The target is a HEPN domain-containing protein from Candidatus Gottesmanbacteria.

Target sequence: MKPHDDIRPTAAHRWIEKAQRHYATAMLNHHHGGYRDTTCYFAHQTVEIGLKGFLVAKDIRFPRVHVLPQLLTLCVRADDDFRQFGDGCVALNRYYIEEKYPLDTPVDHTEQDVEEALKISGEILDFIKKKLSP

Starting binder: SRAEEIIEEFKELVERLKKIGKEEYAEDLEDAIYSFEDFLKNAKNEEDREFYEKMYFALFLLIIIYLLR

In silico complex, binder last:
Amino acid sequence: MKPHDDIRPTAAHRWIEKAQRHYATAMLNHHHGGYRDTTCYFAHQTVEIGLKGFLVAKDIRFPRVHVLPQLLTLCVRADDDFRQFGDGCVALNRYYIEEKYPLDTPVDHTEQDVEEALKISGEILDFIKKKLSP
Amino acid sequence: SRAEEIIEEFKELVERLKKIGKEEYAEDLEDAIYSFEDFLKNAKNEEDREFYEKMYFALFLLIIIYLLR
Repeated sequence: MKPHDDIRPTAAHRWIEKAQRHYATAMLNHHHGGYRDTTCYFAHQTVEIGLKGFLVAKDIRFPRVHVLPQLLTLCVRADDDFRQFGDGCVALNRYYIEEKYPLDTPVDHTEQDVEEALKISGEILDFIKKKLSP
Repeated sequence: SRAEEIIEEFKELVERLKKIGKEEYAEDLEDAIYSFEDFLKNAKNEEDREFYEKMYFALFLLIIIYLLR
């Protein structure tokens, strides 16, 4: 069914709500001494889902993507302000790759990595929410 | 030139990944190459090209770090 314009904001809202739940999960895991790689994974997922939500809100189609840099570049073409998150998305993507493709001798995330991931993902999600607020 | 070097490095890495049985990684990298080429073709200006190069070069380095150790 072809959505109306008002359906577009509703669809984006569902994506943003899902991103918020992933961020809340990351924060909960961190605050209760949970595994660092899990916290970083959910932080990465927060941004992936949030960026997809922004693209949905702008009626921009995106292919199946595996990395945050690809999603971010689509967002930059729609709104140049997203450039500020380039370094952040690269950092978060590193955490995802490490989780998805673990080494035979895995490298544990540092406490600094976790705090950076939470800071970056929270900032990006808040930015997206602000961009989508009237 | 720099973009061409990045693309050639990615293509070579795809073949190496296939040879060692890491097909999922090879498919991810093939998708990245396609996406990179598409963004470069449609870049508005040099600032866009530099941003795309920065983003995709970072991906290449991460894959090398985890694959070649």

Nothing here has been tested in a laboratory: all structures and effects on binding are model predictions.

## Positions 32 and 51

The starting binder has no reliable placement on the target, so its contacts are unknown. Would changing its A to L at position 32 and F to A at position 51 alter binding?

Yes, predicted binding is weaker. This variant cannot be placed either, leaving the cause unclear.

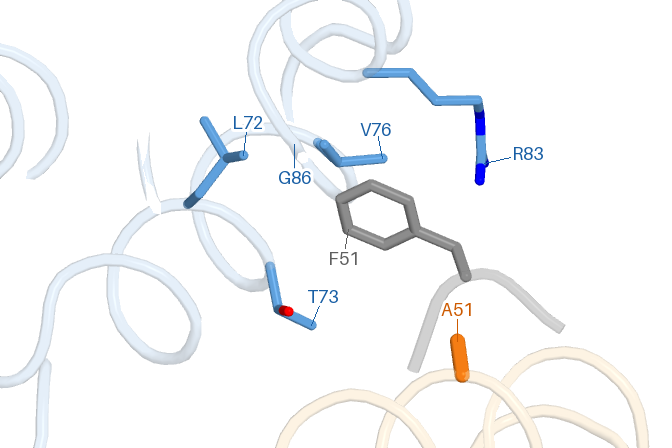
F to A at binder position 51 near target L72, V76 and R83, with the old side chain gray, the new orange and target residues blue. These views use one predicted model apiece and draw its polar contacts as dashes; the text goes by what most predictions agree on, which may be fewer bonds.

## Position 24

Is changing E to D at position 24, in the binder's second helix, likely to gain or lose affinity?

Neither; predicted affinity holds. The side chain shortens and keeps its charge, but placement remains uncertain, and the parent sequence stays.

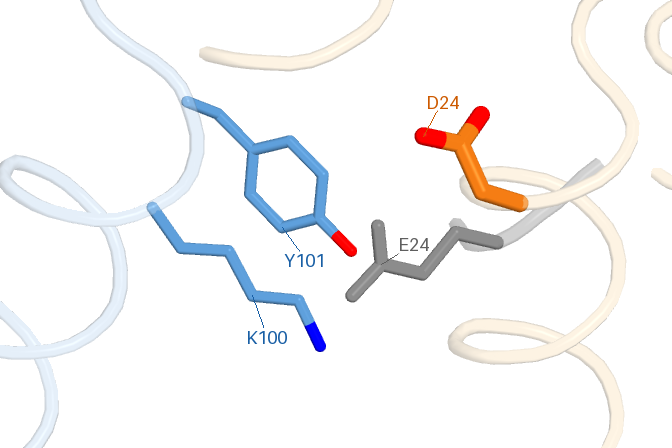
E to D at position 24, with target K100 and Y101.

## Position 51

True or false: does changing F to M at position 51, in the binder's third helix, strengthen binding?

False; predicted binding weakens. A flexible chain replaces a rigid ring, but there are no trustworthy contacts to explain the loss.

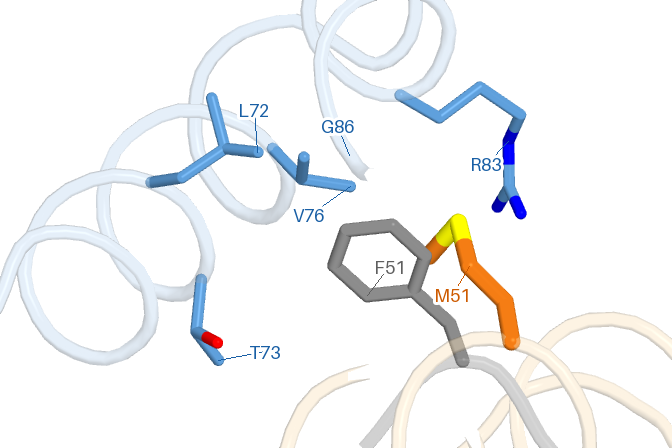
F to M at position 51, with target L72, V76 and R83.

## Positions 25 and 62

Does changing the binder's Y to M at position 25 and L to Q at position 62, neither with known contacts, disrupt association?

No, predicted association improves greatly, and this becomes the parent sequence. The binder now settles into place: its M25 rests against target Y101, and its Q62 hydrogen bonds to target N93 and the V90 backbone. Those bonds may fix its orientation, though either change could drive the gain.

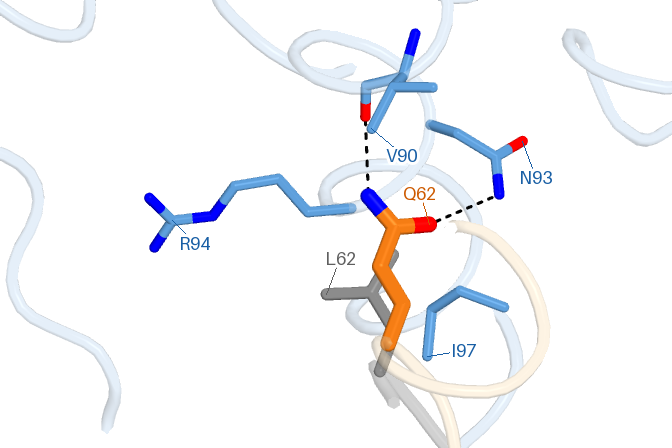
L to Q at position 62, with target V90, N93 and R94.

## Position 31

Binder D31 forms a salt bridge with target R64. What verdict does D to S at position 31 earn?

Favourable; predicted binding rises, and the change is kept. S31 hydrogen bonds to target Q70 instead. Binder M25 and D28 gain hydrogen bonds to target Y101 and Y96, respectively, while binder R69 leaves target R94 and E98. The small, neutral serine may let the second helix sit better.

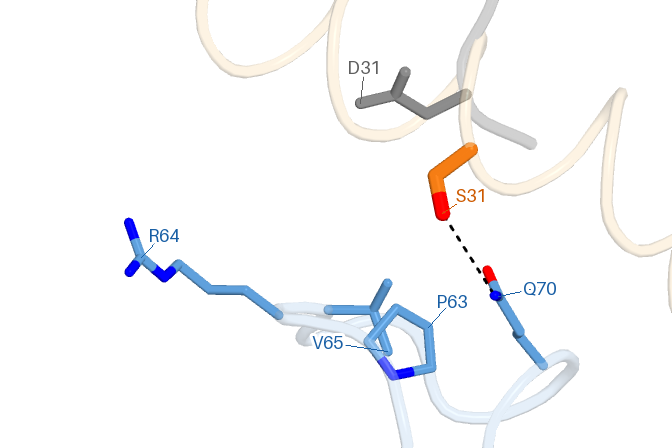
D to S at position 31, with target R64 and Q70.

## Positions 25 and 58

Binder M25 touches target Y101 and bonds to it through the backbone; binder A58 touches target V90. Would M to L at position 25 with A to Y at position 58 alter binding?

Yes, the model expects weaker binding. L25 has no lasting contact, while Y58 still meets V90. The bulky tyrosine may nudge the binder away from Y101, but the two effects cannot be separated.

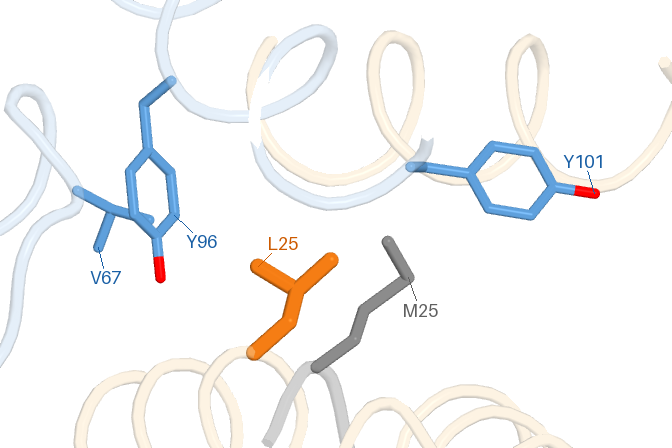
M to L at position 25, with target Y96 and Y101.

## Position 48

Binder D48 forms a salt bridge with target R83, close to the like-charged target D80. Is D to Q at position 48 likely to gain or lose affinity?

It is predicted to lose a great deal. Q48 only grazes target V76, R77 and D80. The attraction to R83 apparently outweighs any repulsion from D80.

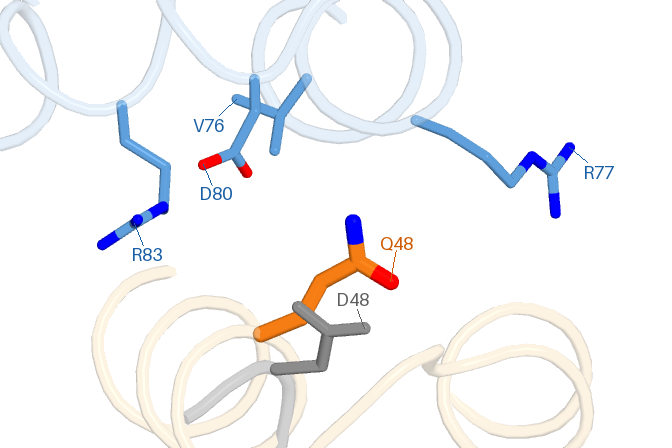
D to Q at position 48, with target D80 and R83.

## Position 55

Binder M55 lies against target P69, G86 and V90. True or false: does M to L at position 55 strengthen binding?

False; computed binding weakens. L55 keeps P69 and G86 but misses V90, and nearby packing on target Q70, L72 and R83 disappears. Branched leucine probably lacks the reach this arrangement needs.

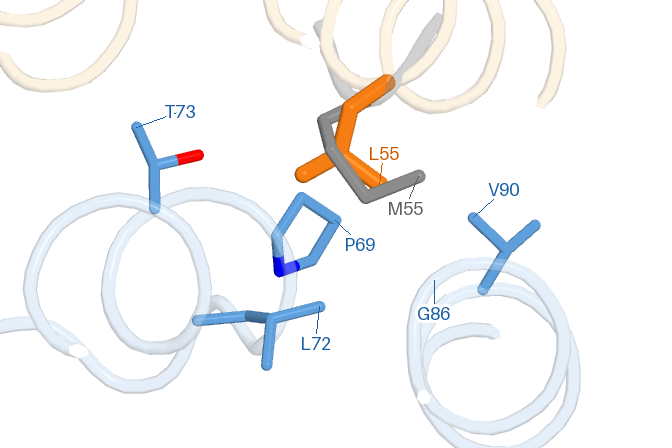
M to L at position 55, with target P69, G86 and V90.

## Positions 25 and 62

Binder M25 holds target Y101, while binder Q62 bonds to target V90 and N93 and leans on R94. Does M to L at position 25 with Q to L at position 62 disrupt association?

Yes, severely, according to the prediction. L25 keeps both interactions with Y101 here, whereas L62 touches target N93, R94 and I97 without hydrogen bonding. That makes position 62 the likelier cause.

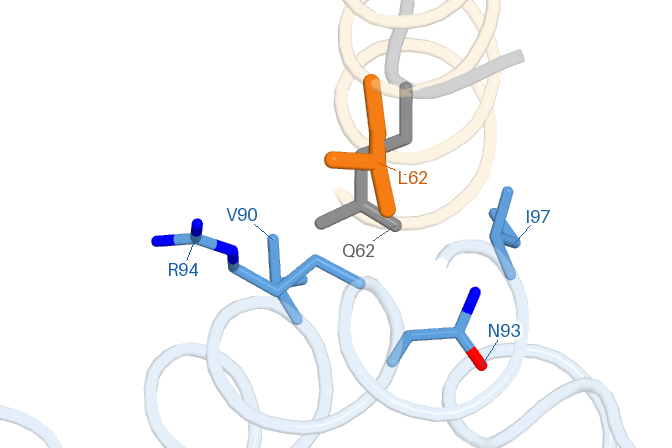
Q to L at position 62, with target V90, N93, R94 and I97.

## Position 62

Binder Q62 makes its bonds to target V90 and N93 through an amide. What is the verdict on Q to H at position 62?

Very unfavourable; predicted binding falls sharply. H62 touches target V90, N93 and R94 but bonds to none, and the second helix's hydrogen bonds rearrange. Polarity alone seems insufficient: glutamine's reach and geometry probably matter.

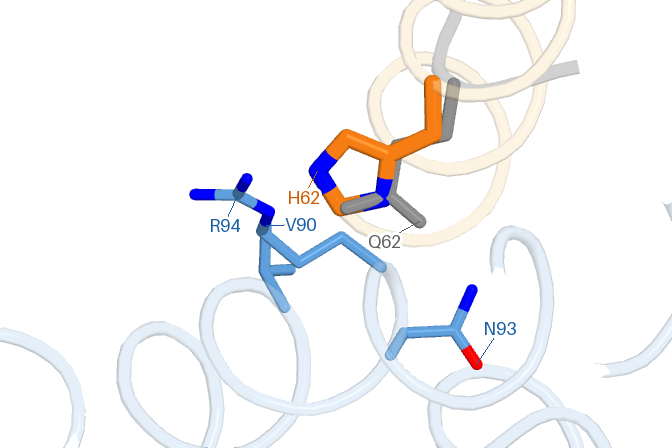
Q to H at position 62, with target V90, N93 and R94.

## Positions 51 and 59

Binder F51 contacts target L72, V76 and R83; binder L59 contacts target V67 and P69. Would F to L at position 51 with L to I at position 59 alter binding?

Yes, modelled binding is far weaker. I59 keeps its partners, but L51 retains only R83. Leucine probably underfills the ring's space, though isoleucine may contribute to the loss.

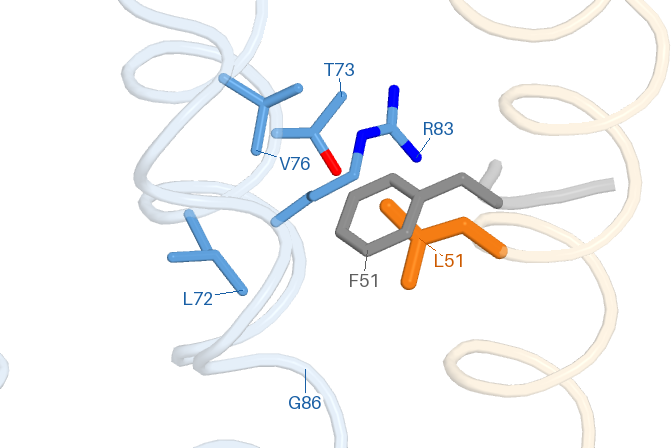
F to L at position 51, with target L72, V76 and R83.

## Position 51

The parent sequence keeps F51 against target L72, V76 and R83. Is F to Y at position 51 likely to gain or lose affinity?

A large loss is predicted. Y51 still touches V76 and R83 and adds a hydrogen bond to the R83 backbone, but leaves L72, while binder M55 leaves target V90. Accommodating the hydroxyl may shift the helix and bury a polar group at a cost.

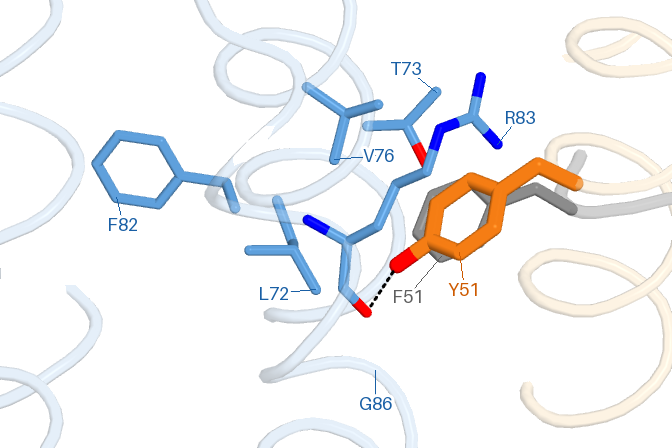
F to Y at position 51, with target L72, V76 and R83.

## Positions 39 and 66

Binder F39 covers target T73, L74 and R77. Binder Y66 touches target I97, Y101 and L103 and bonds to the Y101 backbone. True or false: does F to D at position 39 with Y to F at position 66 strengthen binding?

False; predicted binding declines. D39 gains a hydrogen bond to T73 and a salt bridge with R77, while F66 keeps its packing but loses the bond. The missing hydroxyl or a partly buried charge could be responsible.

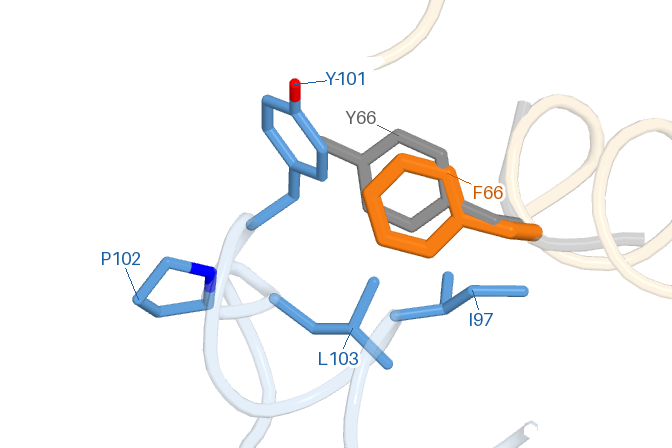
Y to F at position 66, with target I97, Y101 and L103.

## Position 39

Binder F39 still covers target T73, L74 and R77. Does F to A at position 39 disrupt association?

No, predicted association improves, and this variant becomes the parent sequence. A39 scarcely brushes T73, but binder D28 gains a salt bridge with target K100 and a hydrogen bond to target Y101. Some packing is lost, including binder M55 on target V90. Removing the ring may let the second helix settle more favourably.

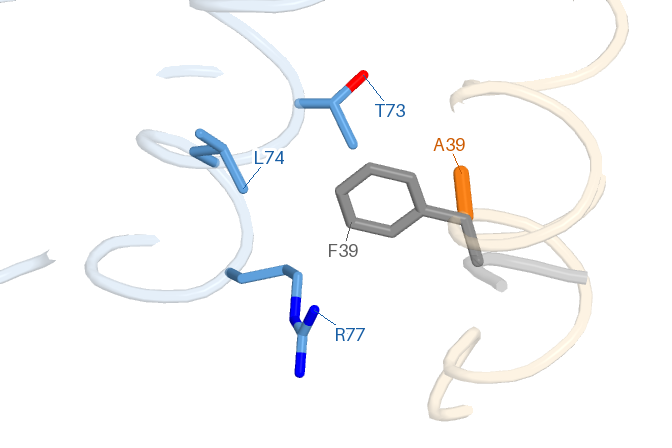
F to A at position 39, with target T73, L74 and R77.

## Position 55

Binder M55 now touches only target P69 and G86. What verdict does M to L at position 55 earn in this setting?

Neutral; predicted binding is flat, so methionine stays. L55 keeps both partners and adds target L72. With the V90 contact already gone, methionine's extra reach may no longer matter.

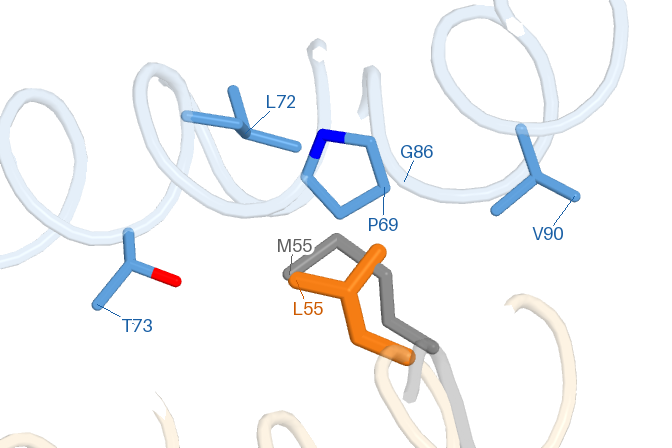
M to L at position 55, with target P69, L72 and G86.

## Positions 51 and 55

Binder F51 now meets target V76, R83 and G86, beside binder M55 on target P69 and G86. Would F to D at position 51 with M to D at position 55 alter binding?

Yes, predicted binding is far weaker, and the binder can no longer be placed reliably. Two negative charges probably cannot substitute for hydrophobic packing on this largely nonpolar patch.

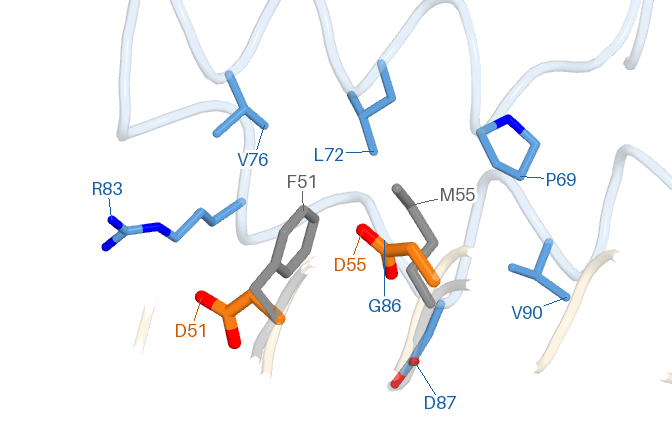
F to D at position 51 and M to D at position 55, laid onto the parent's pose, with target P69, V76, R83 and G86.

## What the target wants

The best design carries M25, S31, A39 and Q62, and is predicted to bind far better than the start: SRAEEIIEEFKELVERLKKIGKEEMAEDLESAIYSFEDALKNAKNEEDREFYEKMYFALFLQIIIYLLR

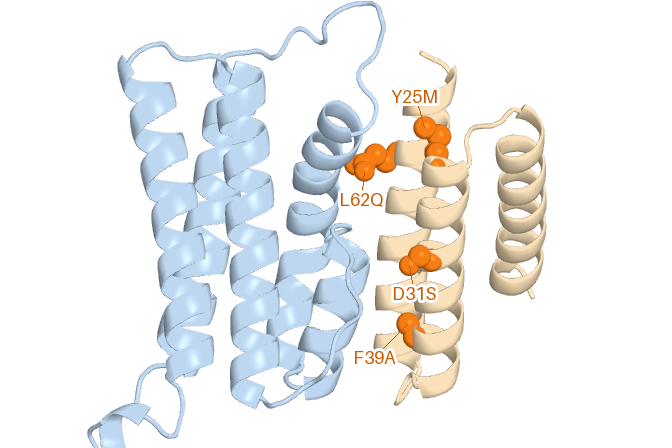
The final complex, with the target pale blue, the binder pale orange and changed side chains as orange spheres.

On the binder's third helix, the predictions favor phenylalanine at 51 against target V76, R83 and G86, and methionine or, depending on context, leucine at 55 against target P69. They favor a negative charge at 48 for target R83 and glutamine at 62 for target V90 and N93. Binder Y66, bonded to target Y101, also appears worth keeping, though it is never changed alone.

On the second helix, they favor serine at 31 for target Q70 and little bulk at 39, with binder M25 and D28 engaging the target around Y101. They argue against removing the charge at 48, losing the amide at 62, replacing the phenylalanine at 51, or putting acids into the hydrophobic patch.